A binder for this site on the alkaline shock protein from Thermotogota had to suit a surface of mixed chemistry. Aromatic and aliphatic side chains, which favor burial away from water, lay on helices beside charged groups, which need either water or a polar partner. The binders compared here were a series of nanobody variants. All structures and outcomes were computed predictions, and none was tested in the laboratory.

Target sequence: MRIMLENGELEITLNALKKIVYFATLESYGTVGLGDSRSFFERIFGGDRGIKIEELEDSSLNVDVYIEVEYGVNIREVAKNIADNVAHKLKTLAGCEKLNITVHVVGIR

Starting nanobody: QLQLVESGGGLVQAGGSMRLSCAASRNILGLVTGWHRQAPGKQRELVAKIERDSTDYADSVKGRFTISRDNTKNTVYLQMNSLKVEDTAVYYCAAFDFNDWDTYWGQGTQVTVSS

Predicted starting complex, target first:
Amino acid sequence: MRIMLENGELEITLNALKKIVYFATLESYGTVGLGDSRSFFERIFGGDRGIKIEELEDSSLNVDVYIEVEYGVNIREVAKNIADNVAHKLKTLAGCEKLNITVHVVGIR
Amino acid sequence: QLQLVESGGGLVQAGGSMRLSCAASRNILGLVTGWHRQAPGKQRELVAKIERDSTDYADSVKGRFTISRDNTKNTVYLQMNSLKVEDTAVYYCAAFDFNDWDTYWGQGTQVTVSS
Repeated sequence: MRIMLENGELEITLNALKKIVYFATLESYGTVGLGDSRSFFERIFGGDRGIKIEELEDSSLNVDVYIEVEYGVNIREVAKNIADNVAHKLKTLAGCEKLNITVHVVGIR
Repeated sequence: QLQLVESGGGLVQAGGSMRLSCAASRNILGLVTGWHRQAPGKQRELVAKIERDSTDYADSVKGRFTISRDNTKNTVYLQMNSLKVEDTAVYYCAAFDFNDWDTYWGQGTQVTVSS
């Protein structure tokens, strides 16, 4: 993602954006007091991507986050909190305005 | 590029102790480093990880295993005490680099716990 500055250019790489998404997701786990965030880290640390970011021609970002949840949690509320915090952090830290965030619940533990 | 080489595996009796070492080819201070294991017929699972001074362990090894690292030697250690037959697996050293968004793996070392 490239942004024009007064005296130059800012380039924000996909890996930097993924790092923002990663920590925003972990923050949401702590905020909502839900489940074991270990599975999210294990997914990434174990070579499963867990996060996908695509920049479209209209400068919008498609962000995909893949999680597993514990049995008995409110899935809709967890997904909403993750999506809201990811959007907030991408807007405030990176200046991303056009965001399409999808939270994929790929398993129940 | 990051290369990881495990050592210290082998055969040990139940109740015994063993220390695994993982030597890295470069500085590991900013990385998340740790150990995974894969028992026959099972999925690879996280055993322990260390990031700076923060450690985390699988429930099955808490109180028995200790992860540590020596940043001056670029080496990660796993001290395994009170070993059980269920700890028998190939143990893999791993390091995650946020700059590359990639995980580097060692070739693995066999740990066999006999009753």

Residues are numbered sequentially along each chain, not by an antibody scheme. At the start, the binder's His36, Leu46, Ala94, Phe96 and Thr103 gathered around target Phe45, while its Val32 and Lys49 met target Phe41. From CDR3, Phe98 and Trp101 lay against the helix bearing target Lys19 and Tyr22, and binder Asp56 and Asp59 formed salt bridges with target Arg38. Each step made one mutation in the reference, the best design up to that point, and was judged against it.

## Step 1: Ala58Tyr

Ala58Tyr, in CDR2, raised predicted affinity and became part of the reference. Alanine had only grazed target Arg38, and tyrosine made no consistent contact with the target in this model, so the contacts did not explain the gain.

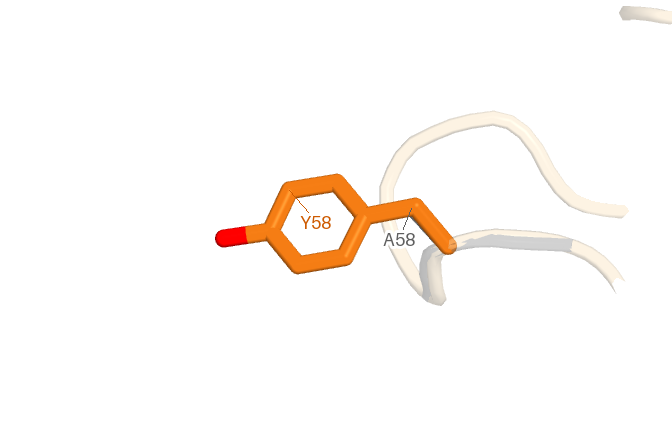
Ala58Tyr is shown with the old binder laid onto the new pose, the old side chain gray and the new one orange; target residues, otherwise blue, are too distant to be drawn. Only one of the repeated predictions is pictured each time, with dashes for its possible hydrogen bonds; the text follows the consensus of the predictions, so the two can differ.

## Step 2: Val32Leu

The predicted effect of Val32Leu, in CDR1, was positive, and the mutation was carried forward. Both side chains lay against target Phe41 and Phe45, but the longer leucine may have filled the space beside the rings better. Elsewhere, binder Glu45 gained a salt bridge to target Arg38, binder Leu46 a backbone hydrogen bond with target Glu42, and binder Glu51 a hydrogen bond to target Tyr22. Binder Asp56 lost its bridge to Arg38 but also escaped the like charge of Glu42.

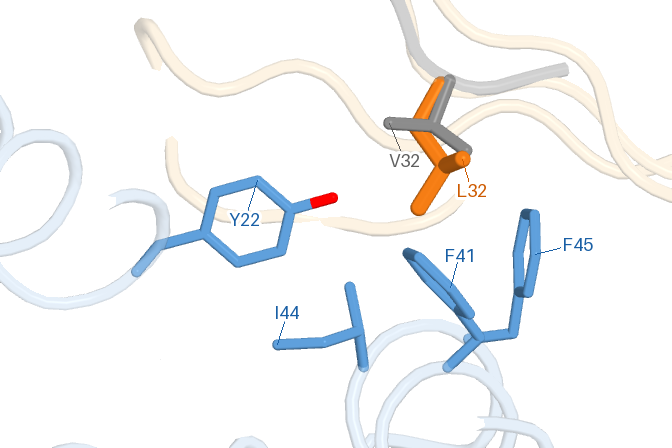
Val32Leu is shown among target Tyr22, Phe41, Ile44 and Phe45, with the old binder laid onto the new pose.

## Step 3: Leu32Ile

With Leu32Ile, computed binding went down sharply, and leucine stayed. Isoleucine still reached target Phe45 but no longer Phe41, and the binder lost its Glu45 salt bridge and Leu46 hydrogen bond. Since the two residues are isomers, shape was the likely cause: isoleucine branches nearer the backbone and places its bulk differently.

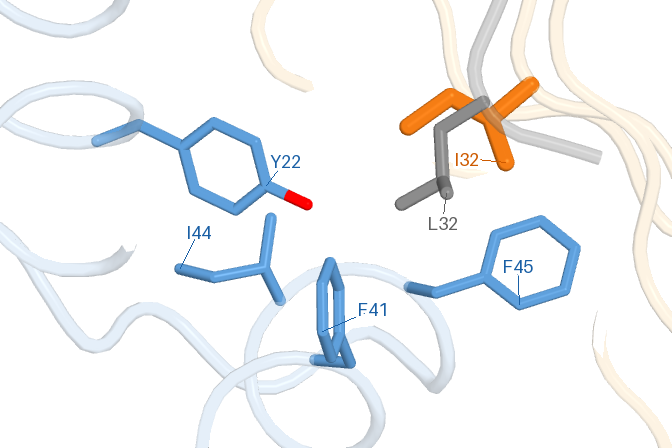
Leu32Ile is shown with target Tyr22, Phe41, Ile44 and Phe45.

## Step 4: Glu51Val

Glu51Val, in CDR2, had a strongly negative predicted effect and was dropped. The glutamate had hydrogen-bonded to target Tyr22 and rested against Phe23, whereas the variant could not be placed reliably on the target. A valine side chain cannot accept a hydrogen bond, which plausibly contributed.

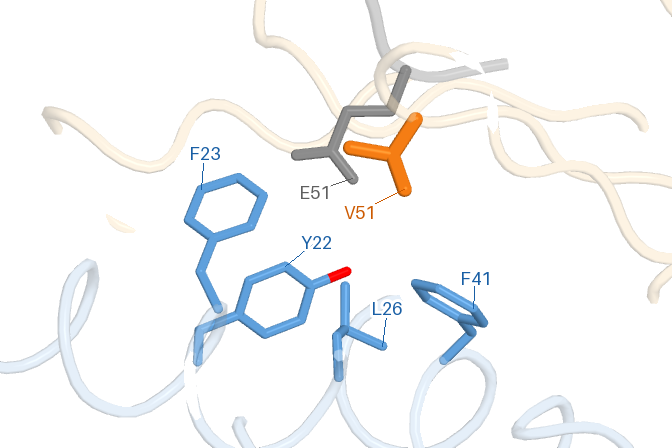
Glu51Val is shown near target Tyr22, Phe23, Leu26 and Phe41.

## Step 5: Phe98Leu

Predicted affinity was lower with Phe98Leu, in CDR3, so phenylalanine remained. Leucine preserved the contacts with target Lys19 and Tyr22 and added Phe23, while binder Trp101 traded Lys19 for Tyr22. Touching more residues did not help, perhaps because a flat ring fitted this helical face more closely.

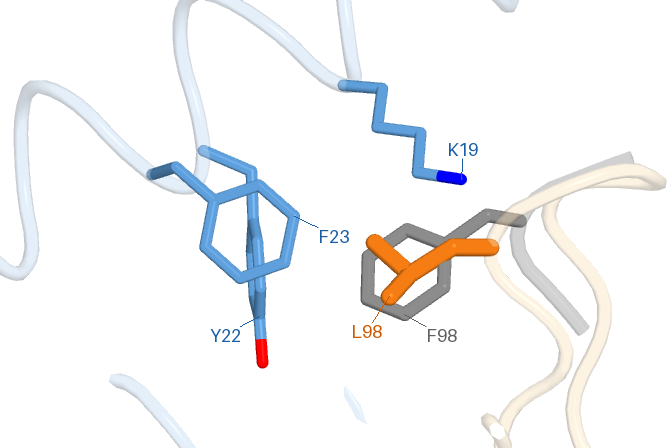
Phe98Leu is shown beside target Lys19, Tyr22 and Phe23.

## Step 6: Trp101Thr

Trp101Thr, also in CDR3, sent computed binding far down and was discarded. Tryptophan had lain against target Lys18, Lys19 and Ile51, and with threonine no dependable pose emerged. Lysine carries its charge on a long hydrocarbon stem that an indole ring can cover, and threonine was probably too small to do the same.

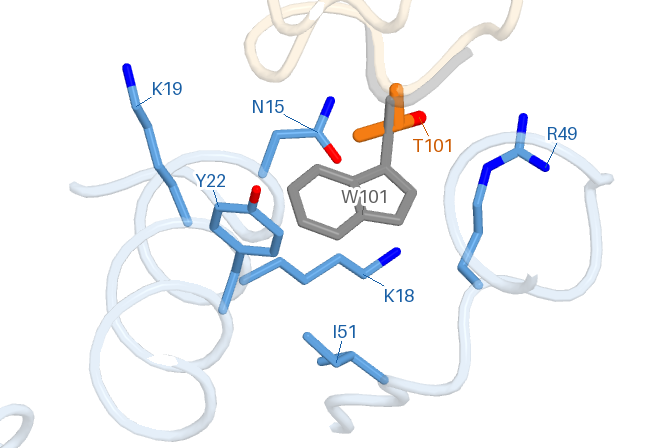
Trp101Thr is shown laid onto the earlier design's pose, with target residues including Lys18, Lys19 and Ile51.

## Step 7: Trp101Asp

Trp101Asp gave much lower predicted affinity and left the reference unchanged. An acid might seem a natural partner for target Lys18 and Lys19, yet the variant had no well-defined binding position. Any charge attraction apparently failed to replace the broad nonpolar surface of the indole.

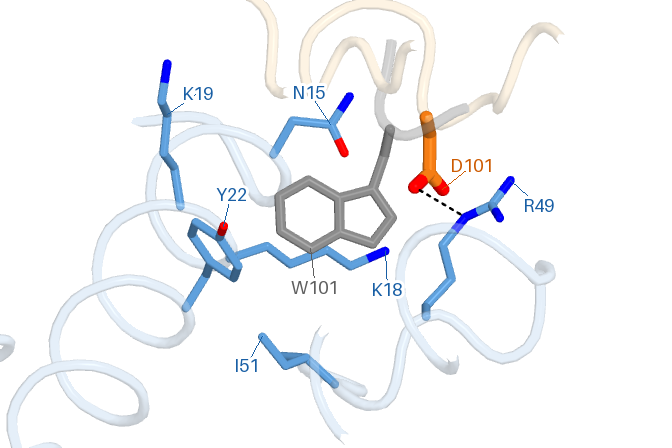
Trp101Asp is shown with target Asn15, Lys18, Lys19, Tyr22, Arg49 and Ile51.

## Step 8: Ala94Ile

At the base of CDR3, Ala94Ile had a large negative predicted effect, and alanine was retained. Either residue contacted target Phe45, but the variant lost the bridge from binder Glu45 to target Arg38. The extra bulk may have crowded Phe45 and disturbed the fit nearby.

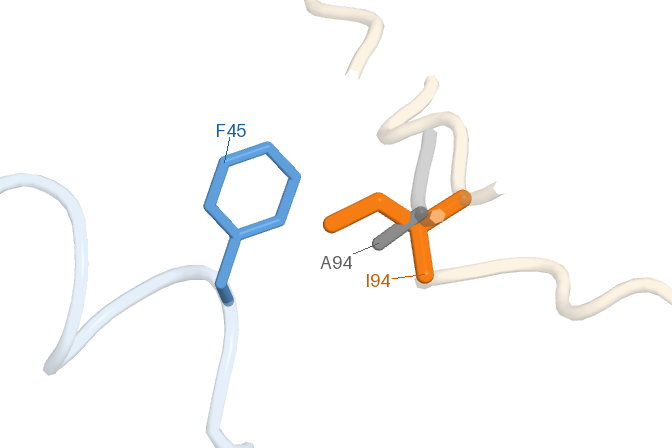
Ala94Ile is shown next to target Phe45.

## Step 9: Trp101Phe

Computed binding fell steeply with Trp101Phe, which was not kept. Phenylalanine held the contacts with target Lys18, Lys19 and Ile51 and added Tyr22 and Ile44, but the pose shifted. New hydrogen bonds formed to target Asn15 and Lys19, while the polar links of binder Glu45, Leu46 and Glu51 disappeared. The smaller ring seemed to settle in at the expense of the wider interface.

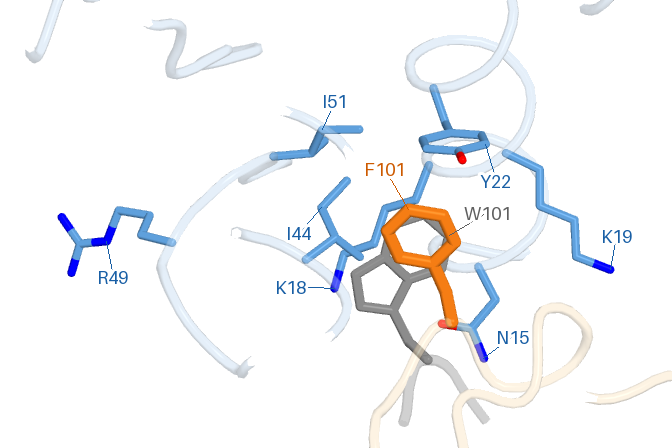
Trp101Phe is shown among target residues including Lys18, Lys19, Tyr22, Ile44 and Ile51.

## Step 10: Trp101Leu

Predicted affinity was far lower for Trp101Leu, so tryptophan stayed. The binder adopted a different pose, with leucine against target Tyr22, Phe23 and Phe41 instead of Lys18, Lys19 and Ile51. Together, the replacements suggested that hydrophobicity alone was insufficient and that the indole's size and shape mattered.

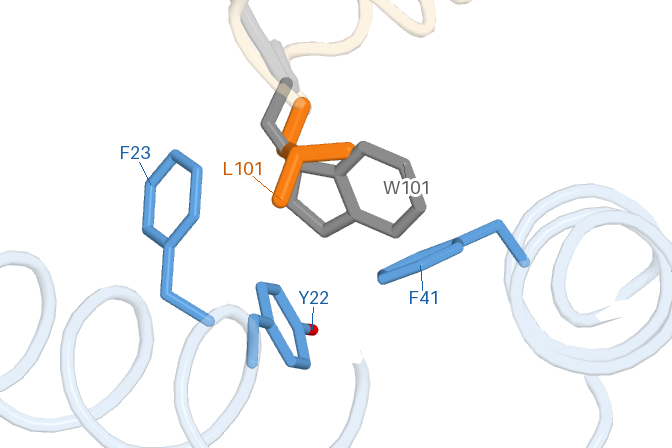
Trp101Leu is shown with target Tyr22, Phe23 and Phe41, the old binder laid onto the new pose.

## Step 11: Gly34Pro

Gly34Pro, in CDR1, had a negative predicted effect and was set aside. Glycine had scarcely reached target Phe45, whereas proline met both Phe41 and Phe45. Binder His36 took over from Leu46 in contacting target Glu42, and the binder's Glu45 salt bridge was lost. Proline restricts the backbone and removes an amide hydrogen, costs that may have outweighed the added packing.

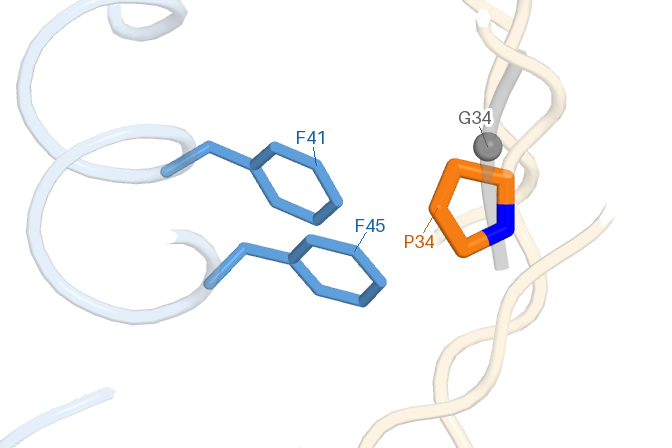
Gly34Pro is shown beside target Phe41 and Phe45.

## Step 12: Tyr58His

Computed binding went down with Tyr58His, and the reference stood. In the current reference, unlike in step 1, the tyrosine rested against target Asp36 and Arg38. Histidine only brushed Arg38, which also lost its bridge to binder Glu45. The smaller ring probably covered this polar patch less well.

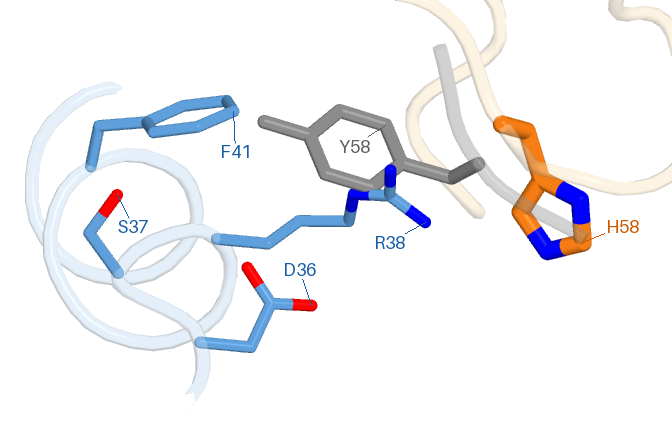
Tyr58His is shown with target Asp36, Ser37, Arg38 and Phe41.

## Step 13: Leu32Phe

The predicted effect of Leu32Phe was strongly negative, and leucine was kept. Phenylalanine touched target Phe41 but lost Phe45, and the polar links of binder Glu45, Leu46 and Glu51 vanished. A rigid ring was presumably too bulky to sit against both target rings as leucine had.

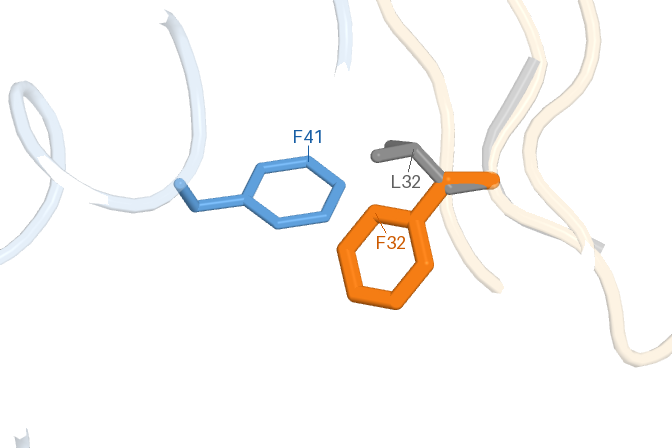
Leu32Phe is shown next to target Phe41, with the old binder laid onto the new pose.

## Step 14: Asn99Asp

Asn99Asp, in CDR3, gave higher predicted affinity, and this variant became the reference. The backbone hydrogen bond with target Asn15 persisted, and binder Tyr58 gained a contact with target Ser37. A negative charge may have complemented target Lys18 and Lys19, but no salt bridge to them appeared, so the local contacts left the cause open.

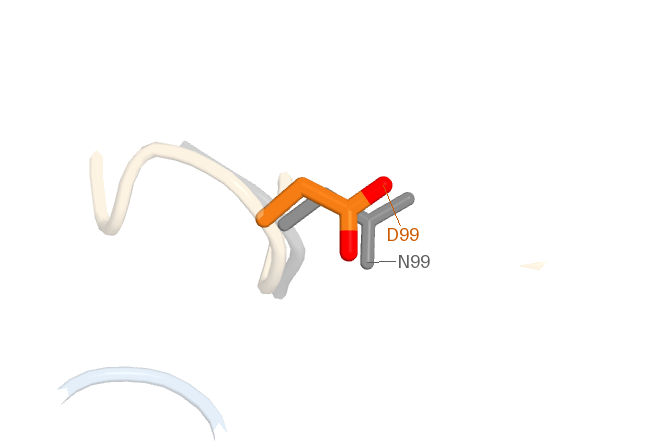
Asn99Asp is shown with no target residue near enough to be drawn.

## Step 15: Phe98Tyr

Phe98Tyr lowered predicted affinity greatly and was not carried forward. The ring still lay against target Lys19 and Tyr22. Although binder Tyr57 gained a backbone hydrogen bond with target Arg38, the binder's Glu45, Leu46 and Glu51 lost their polar links. Accommodating the added hydroxyl may have unsettled those interactions.

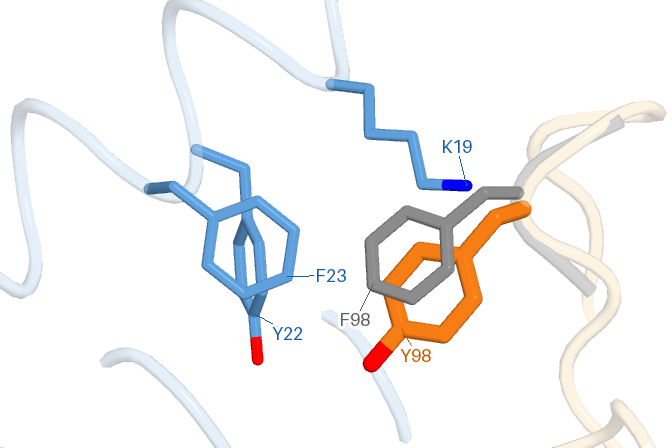
Phe98Tyr is shown with target Lys19, Tyr22 and Phe23.

## Step 16: Tyr58Asn

With Tyr58Asn, computed binding dropped far below that of the reference, which was retained. Tyrosine had covered target Asp36, Ser37 and Arg38 and hydrogen-bonded to Ser37, while asparagine hardly reached Arg38. Binder Leu32 also lost target Phe41, and the binder's Glu45 bridge and Leu46 hydrogen bond broke. Polarity without the ring's reach appeared insufficient.

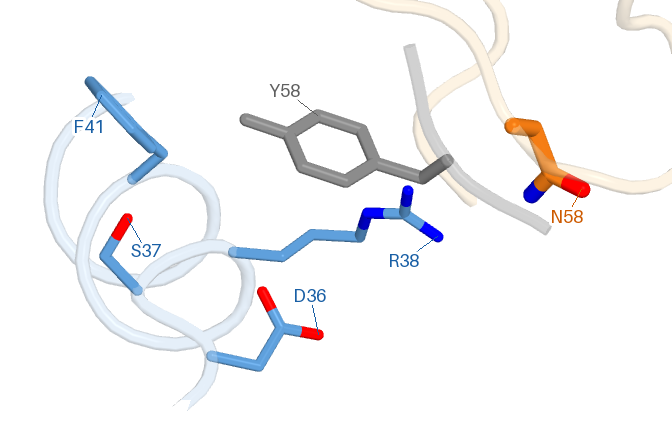
Tyr58Asn is shown near target Asp36, Ser37, Arg38 and Phe41.

## What the predictions favored

The best design was that of step 14, carrying Val32Leu, Ala58Tyr and Asn99Asp. Its predicted affinity was far higher than that of the start, and its interface was modelled with confidence.

Final nanobody: QLQLVESGGGLVQAGGSMRLSCAASRNILGLLTGWHRQAPGKQRELVAKIERDSTDYYDSVKGRFTISRDNTKNTVYLQMNSLKVEDTAVYYCAAFDFDDWDTYWGQGTQVTVSS

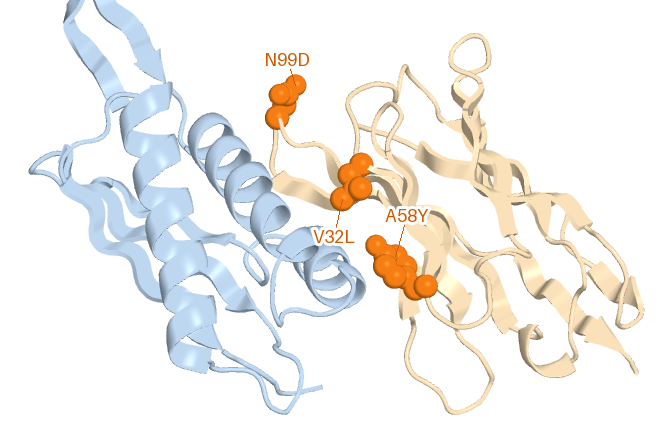
The final complex is shown with the target pale blue, the binder pale orange and the side chains changed by Val32Leu, Ala58Tyr and Asn99Asp as orange spheres.

The predictions favored a closely fitted nonpolar core around target Phe41 and Phe45, with leucine at binder position 32 and small residues at 34 and 94. The binder's His36, Leu46, Phe96 and Thr103 completed that core but were never varied. Along the target's lysine-bearing helix, the preferred binder residues were tryptophan at 101, phenylalanine at 98 and aspartate at 99.

Around the core, the predictions favored binder Glu51 as a hydrogen-bond partner for target Tyr22, and Tyr58 across target Asp36 to Arg38, with binder Glu45 and Asp59 pairing with that arginine. They disfavored smaller residues at 101 or 58, added bulk at 34 or 94, and a nonpolar valine at 51. Even conservative swaps at 32 and 98 lowered computed binding, and new local contacts often came with the loss of polar links elsewhere.